Target, acyl carrier protein: MDRMDLKDEDQDTPVPDRAGLSLTVRTAVSDVLGTEVDDISETTDLGNDFGIDSLELMDVGARLENVLRVKIQISDLVEARTVGDAVDLLERRLAGAV

Starting design, an 85-residue minibinder: SPVVERVARDELERLKERIRRMGYPDPDGELLDAVEEVVDKYEAGDDDYADLIERIAEYVPDPIDFRFILRALQFIGYLVRLLRQ

Predicted starting complex, target first:
């Protein structure tokens, strides 16, 4: 009984913290490329390390828009080099929306 | 430039292959034709393609797949706009 109240409050928080955003981005990349989430870090360079192509990047963007209920500009997707860059961008977008 | 035009057409061919692999029925080729026609309109500077987007939506009921196709078309439109500068 005592611990259910604490978990209920955590589940009512809609904005993910940075660790949650990082996991969300890495999960989207994993879903598109078939890699393990554990093999993806914030320092991962999507182009140089994984060879992500433009359509795969658009697929990642579409999944993130669906999960996070945000719009991601094409220029933002193209300019992000690493997973951490993508997480930084999303963190700012979600903070600005609040 | 002719190089950017080839890149945009290469991306269109990759998009069409990705759509084929999605496996939606397209016996007449109408889905792939509509996708290509959107790019034709981008290249012509013709912004009248809403009917083509609606046609694509009729063939692609999964919302994630449809959103991907839209994002991919938007990227190709971005490439075409670079040609016009």
């Amino acid at each position: 009984m005592d611990r259910m109240d604490l978990k209920d409050e955590d589940q009512d928080t809609p904005v993910p913290d940075r660790a949650g955003l990082s996991l969300t981005v890495r999960t989207a990349v994993s879903d598109v490329l078939g890699t393990e989430v554990d093999d993806i870090s914030e320092t991962t360079d999507l182009g140089n390390d994984f060879g992500i192509d433009s359509l795969e990047l658009m697929d990642v963007g579409a999944r993130l828009e669906n999960v996070l209920r945000v719009k991601i500009q094409i220029s933002d997707l193209v300019e992000a080099r690493t997973v951490g860059d993508a997480v930084d961008l999303l963190e700012r977008r979600l903070a600005g929306a609040v | 430039s002719p190089v950017v035009e080839r890149v945009a057409r290469d991306e269109l061919e990759r998009l069409k292959e990705r759509i084929r692999r999605m496996g939606y029925p397209d016996p007449d080729g109408e889905l792939l034709d509509a996708v290509e026609e959107v790019v034709d309109k981008y290249e012509a500077g013709d912004d009248d393609y809403a009917d083509l987007i609606e046609r694509i939506a009729e063939y692609v009921p999964d919302p994630i797949d449809f959103r991907f196709i839209l994002r991919a078309l938007q990227f190709i439109g971005y490439l075409v706009r670079l040609l016009r500068q």

The site was a largely helical surface of the target. It combined hydrophobic side chains (L55, M58, A62, I74 and V78) with polar S54 and N66 and acidic D59 and E65. The starting binder met it mainly through helix 4, using I64, R67, F68, R71, Q74, F75 and Y78, while R18 reached over from helix 1.

All structures and effects on binding described here were computed, and none was measured in an experiment. Each variant was made from, and compared with, the best design up to that point, called the reference. The starting design was the first reference, and all replacements were in the binder.

## Variant 1: Q74I

Q74I, in helix 4, was predicted to bind worse than the reference. The glutamine had rested against target I74, and with isoleucine the binder could not be placed reliably. Extra hydrophobicity was apparently not enough here, perhaps because a β-branched side chain fitted this helical position poorly.

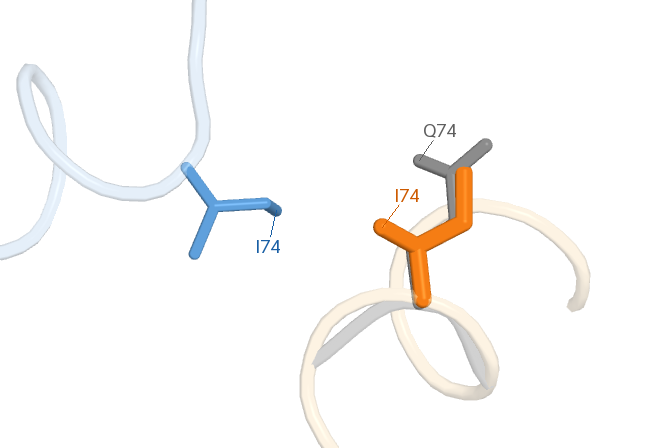
Q74I laid onto the earlier design's pose, with the old side chain in gray, the new one in orange and target I74 in blue. Each close-up shows one of several predicted models, with close polar atoms joined by dashes; the description keeps to bonds found in a majority of the models.

## Variant 2: F68D

The helix 4 replacement F68D was predicted to be very harmful. The phenylalanine had packed against target L55 and D59, whereas the variant had no dependable binding pose. Aspartate removed a broad nonpolar surface and would have put a negative charge near target D59, and both changes may have contributed.

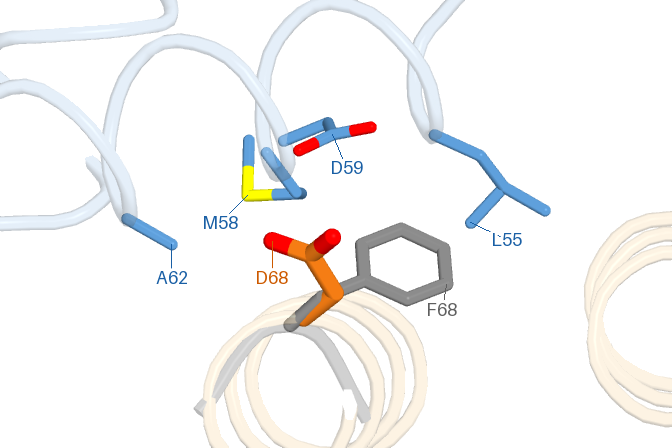
F68D laid onto the earlier design's pose, with target L55, M58, D59 and A62.

## Variant 3: F68A

With F68A, the design was predicted to bind far worse, and its position on the target was again uncertain. Alanine is uncharged and suits a helix, so the loss of the ring against target L55 and D59 was probably damaging even without charge repulsion.

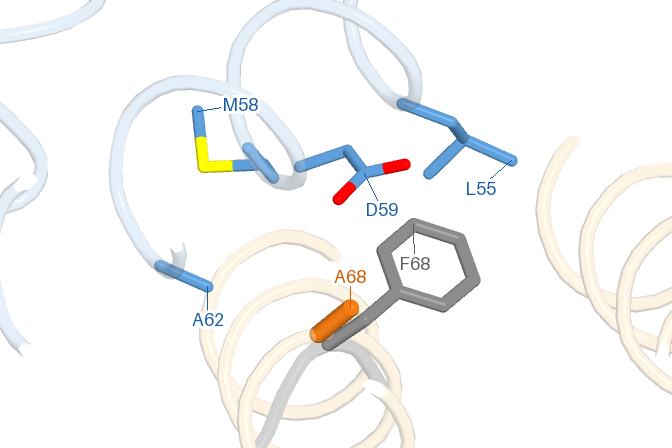
F68A beside target L55, M58, D59 and A62.

## Variant 4: R18E/Y78F

R18E/Y78F was predicted to bind far worse. Binder R18 had formed a salt bridge with target D59, and binder Y78 had touched target I74. No reliable pose emerged for the variant. Reversing the charge beside an aspartate was a plausible cause, but its effect could not be separated from removal of the tyrosine hydroxyl.

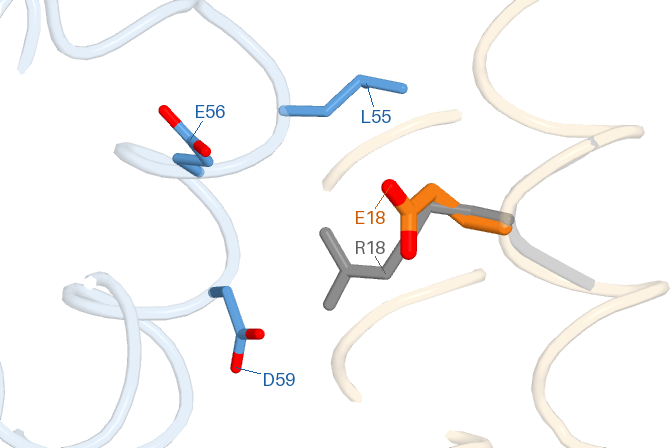
R18E laid onto the earlier design's pose, with target L55, E56 and D59.

## Variant 5: I64V

I64V was predicted to be harmless but offered no advantage, so the reference stayed unchanged. Valine lay against target N66 just as isoleucine had, suggesting that this helix 4 contact did not need the extra carbon.

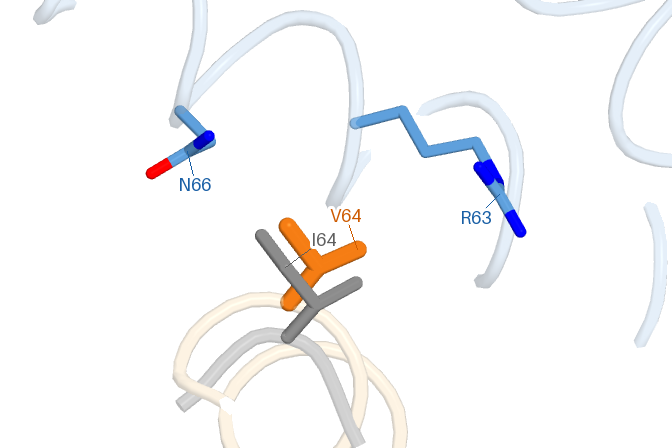
I64V beside target R63 and N66.

## Variant 6: F68W

The F68W variant was predicted to bind worse. Phenylalanine's packing against target L55 and D59 gave way to an uncertain pose. The penalty was smaller than with alanine or aspartate, as would be expected if an aromatic ring was useful here but the larger indole fitted less well.

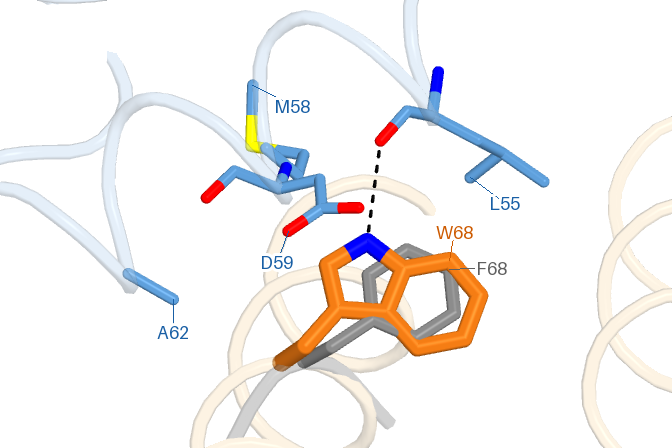
F68W beside target L55, M58, D59 and A62.

## Variant 7: Q74N/F75Q

Together, the helix 4 replacements Q74N/F75Q were predicted to be very harmful. Binder Q74 had contacted target I74, and binder F75 had lain against target S54, M58 and V78. The variant could not be positioned with confidence. Putting a polar amide on that mostly nonpolar patch probably cost packing, although shortening residue 74 may also have mattered.

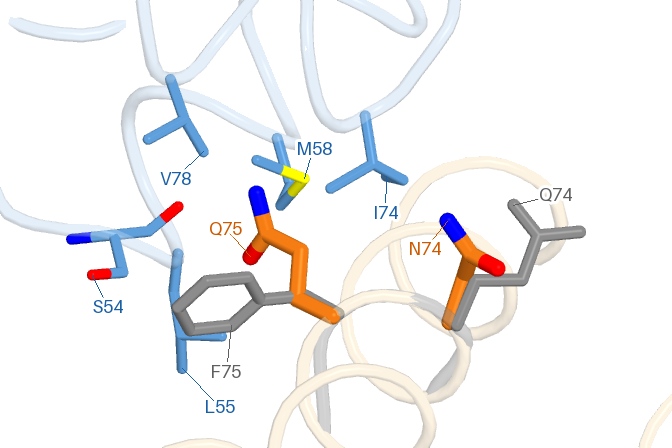
Q74N/F75Q laid onto the earlier design's pose, with target S54, L55, M58, I74 and V78.

## Variant 8: R18L

R18L was predicted to bind about as well as the reference and was not kept. The salt bridge to target D59 disappeared, while the new leucine and binder R14 both came against target L55. Nonpolar packing may have offset the lost ion pair, so a positive charge at position 18 appeared dispensable.

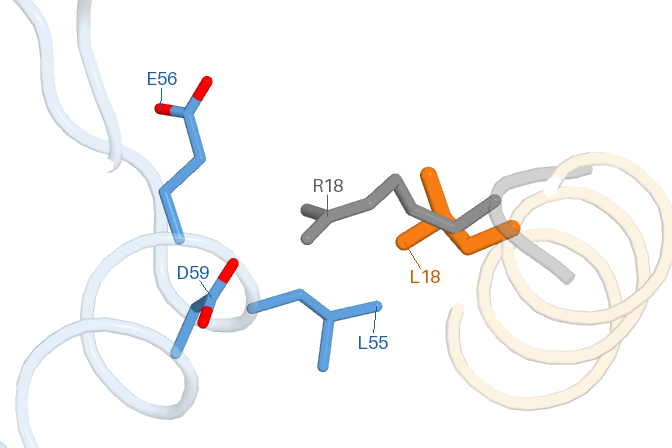
R18L beside target L55, E56 and D59.

## Variant 9: L70V/F75Y

L70V/F75Y was predicted to bind better and became the reference. Binder position 70, in helix 4, had no stable target contact with either side chain, and Y75 kept the phenylalanine's contacts with target S54, M58 and V78. Elsewhere, binder E11 gained a hydrogen bond to target S54, and binder R67 met target N66. Tyrosine preserved the ring while adding a hydroxyl, which may have suited a patch with a polar edge, but neither replacement could be credited alone.

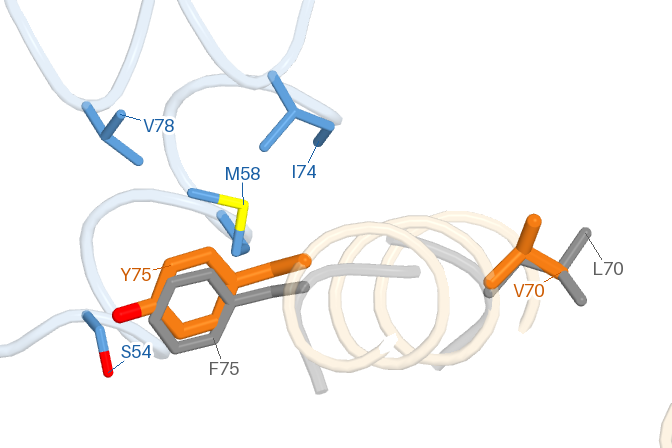
L70V/F75Y with target S54, M58, I74 and V78.

## Variant 10: Y75H

Y75H was predicted to bind far worse than the new reference. Tyrosine had covered target S54, M58 and V78, but histidine left the binder without a well-defined pose. Its smaller, more polar ring was probably a poor match for the methionine and valine.

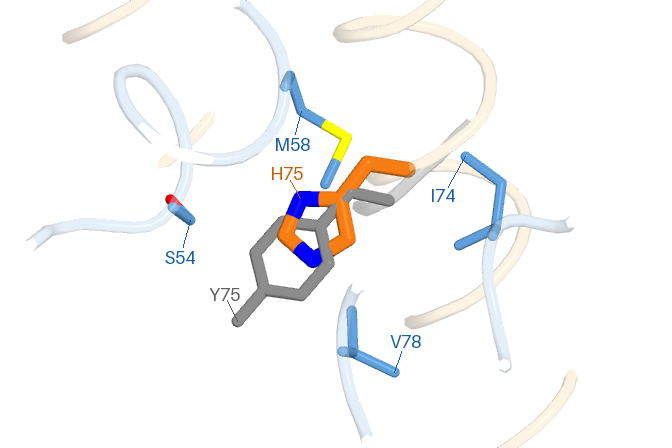
Y75H beside target S54, M58, I74 and V78.

## Variant 11: Q74Y

The replacement Q74Y was predicted to be neutral and was not carried forward. Tyrosine kept the contact with target I74, which binder Y78 lost. Binder R67 traded target N66 for packing and a salt bridge with target E65, and binder R71 reached target G61. These gains and losses may have roughly cancelled.

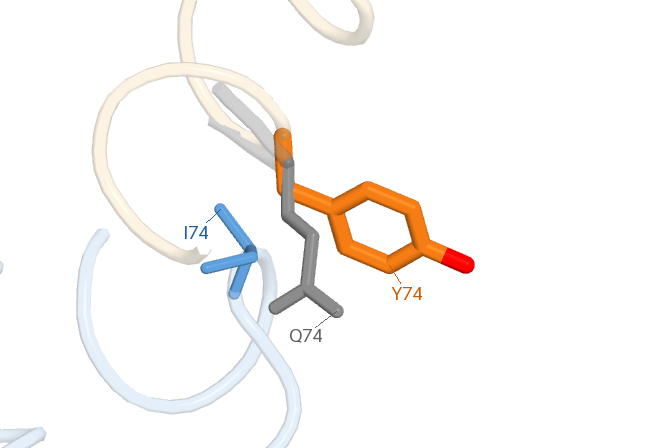
Q74Y beside target I74.

## Variant 12: E43L

E43L, in helix 2, was predicted to be helpful and joined L70V/F75Y in the reference. Neither glutamate nor leucine made lasting contact with the target, although binder R67 left target N66 and formed a salt bridge with target E65. A similar shift had accompanied the neutral Q74Y, so the contacts did not explain the gain. An indirect effect through the binder's fold was possible.

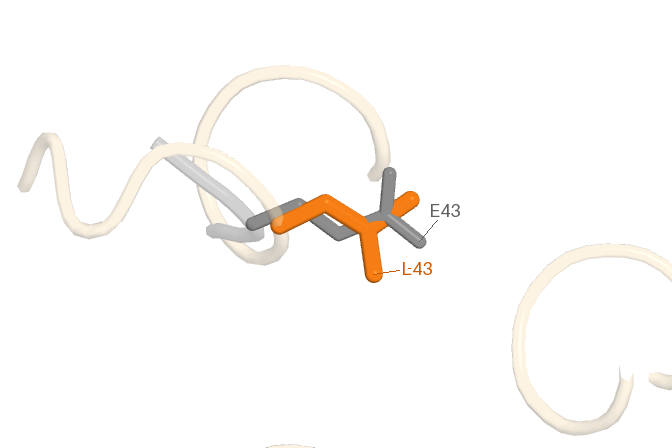
E43L, with no target residue close enough to be drawn.

## Variant 13: L15Y/Y75T

The L15Y/Y75T variant was predicted to bind far worse. Binder L15, in helix 1, had only grazed target L55, while Y75 had sat against target S54, M58 and V78. No trustworthy pose remained. Loss of the large ring was a likely cause, in line with Y75H, but added bulk at position 15 could have contributed.

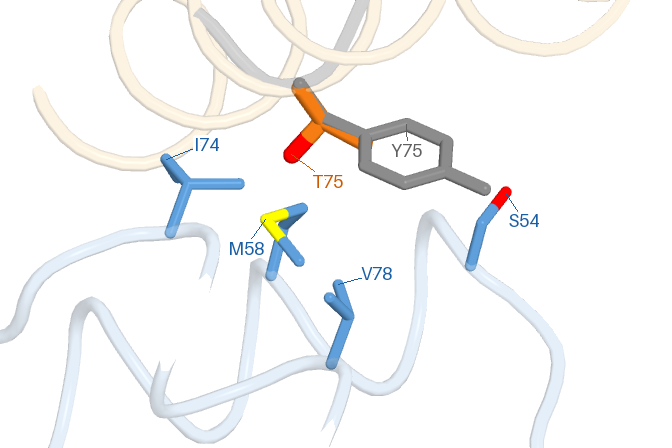
Y75T laid onto the earlier design's pose, with target S54, M58, I74 and V78.

## Variant 14: L15I

L15I was predicted to be harmful. Both isomers made only marginal contact with target L55, so the interface offered no clear explanation. Branching closer to the backbone may have disturbed the packing of helix 1.

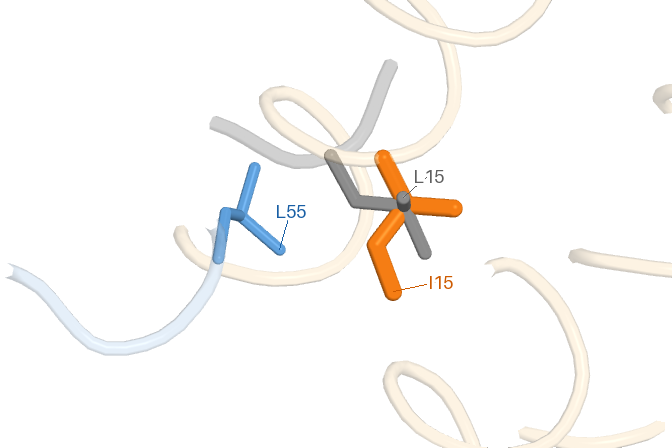
L15I beside target L55.

## Variant 15: E11H

With E11H in helix 1, the design was predicted to bind worse. Histidine formed a hydrogen bond to target S54, as glutamate had, so that bond alone did not account for the difference. The charge or geometry of the carboxylate may have mattered.

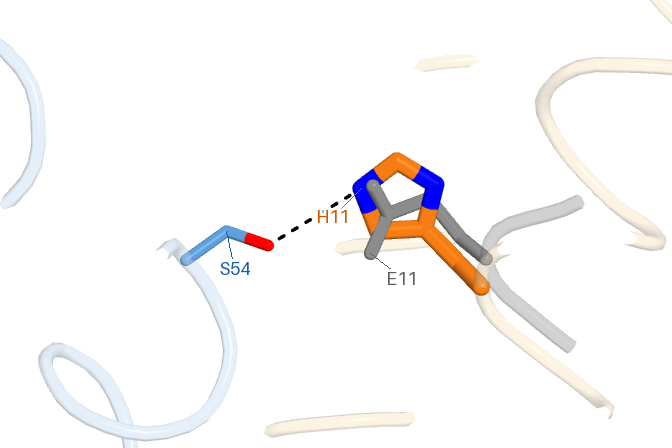
E11H beside target S54.

## Variant 16: R71L

R71L, in helix 4, was predicted to bind far better and became the reference. Arginine had lain along target M58, G61, A62 and E65, forming a salt bridge with E65 and a hydrogen bond to the backbone of target I72. Leucine kept only the packing against M58, G61 and A62. Glycine and alanine leave a shallow nonpolar surface beside the methionine, which a compact leucine could plausibly cover without the cost of partly burying a charge.

Neighbouring contacts also shifted. Binder I64 gained target A62 as binder R67 lost it, and binder Y78 left target I74. R67 also came close to the like charge of target K71, a possible penalty that did not prevent the predicted gain.

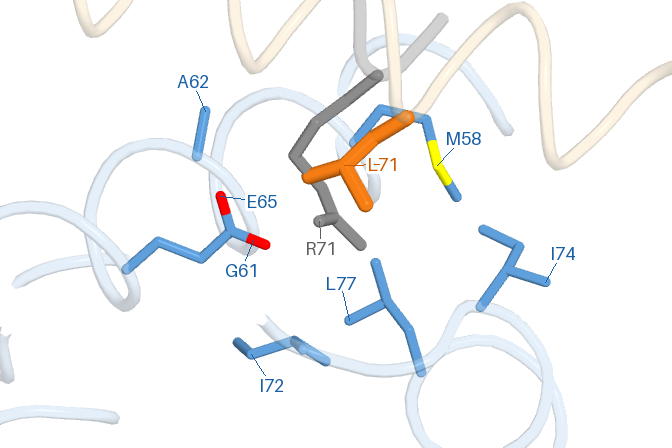
R71L with target M58, G61, A62, E65, I72, I74 and L77.

## Variant 17: Y78M

Y78M was predicted to leave binding about the same and was not retained. Methionine rested on target V78 as tyrosine did in the reference, while binder I64 gained target R63 and binder R67 regained target A62. An aromatic ring seemed unnecessary at this helix 4 position.

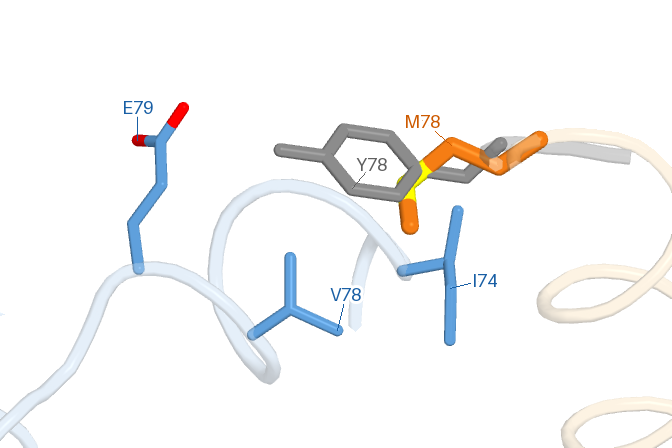
Y78M with target I74, V78 and E79.

## Final design

The best design overall was variant 16, which carried E43L/L70V/R71L/F75Y. It was predicted to bind far better than the start, and its interface was modelled with confidence.

Final sequence: SPVVERVARDELERLKERIRRMGYPDPDGELLDAVEEVVDKYLAGDDDYADLIERIAEYVPDPIDFRFIVLALQYIGYLVRLLRQ

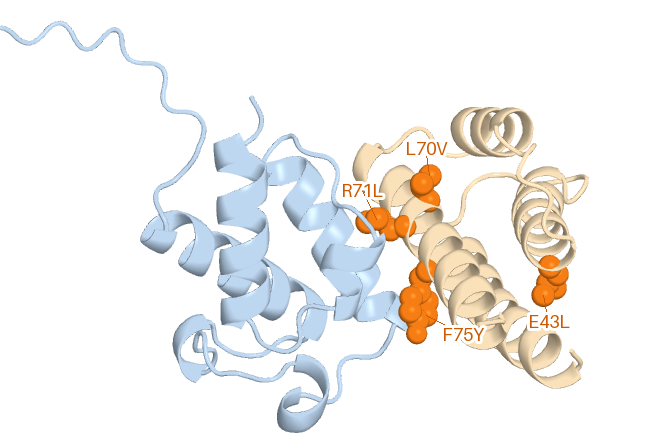
The final complex, with the target in pale blue, the binder in pale orange and side chains that differ from the start as orange spheres.

## What the predictions favored

The predictions favored a hydrophobic stripe along binder helix 4, with positions 68, 71 and 75 converging on target M58. Position 68 did best with phenylalanine, which also met target L55 and D59. At 71, leucine over target G61 and A62 was strongly preferred to arginine, despite the lost salt bridge. Position 75 suited tyrosine or phenylalanine against target S54 and V78, with tyrosine's advantage seen only alongside L70V.

Around this core, binder E11 hydrogen-bonded to target S54, and binder R18 and R67 paired with target D59 and E65, respectively. Glutamate was preferred to histidine at binder position 11, leucine to isoleucine at 15 and, away from the interface, leucine to glutamate at 43. The periphery allowed some freedom, since R18L, I64V, Q74Y and Y78M were each predicted to be harmless.

The predictions argued against a small, acidic or oversized side chain at binder position 68, a smaller polar one at 75, and isoleucine at 74. An acidic residue at 18, facing target D59, also looked unfavorable, although it was tried only together with another replacement.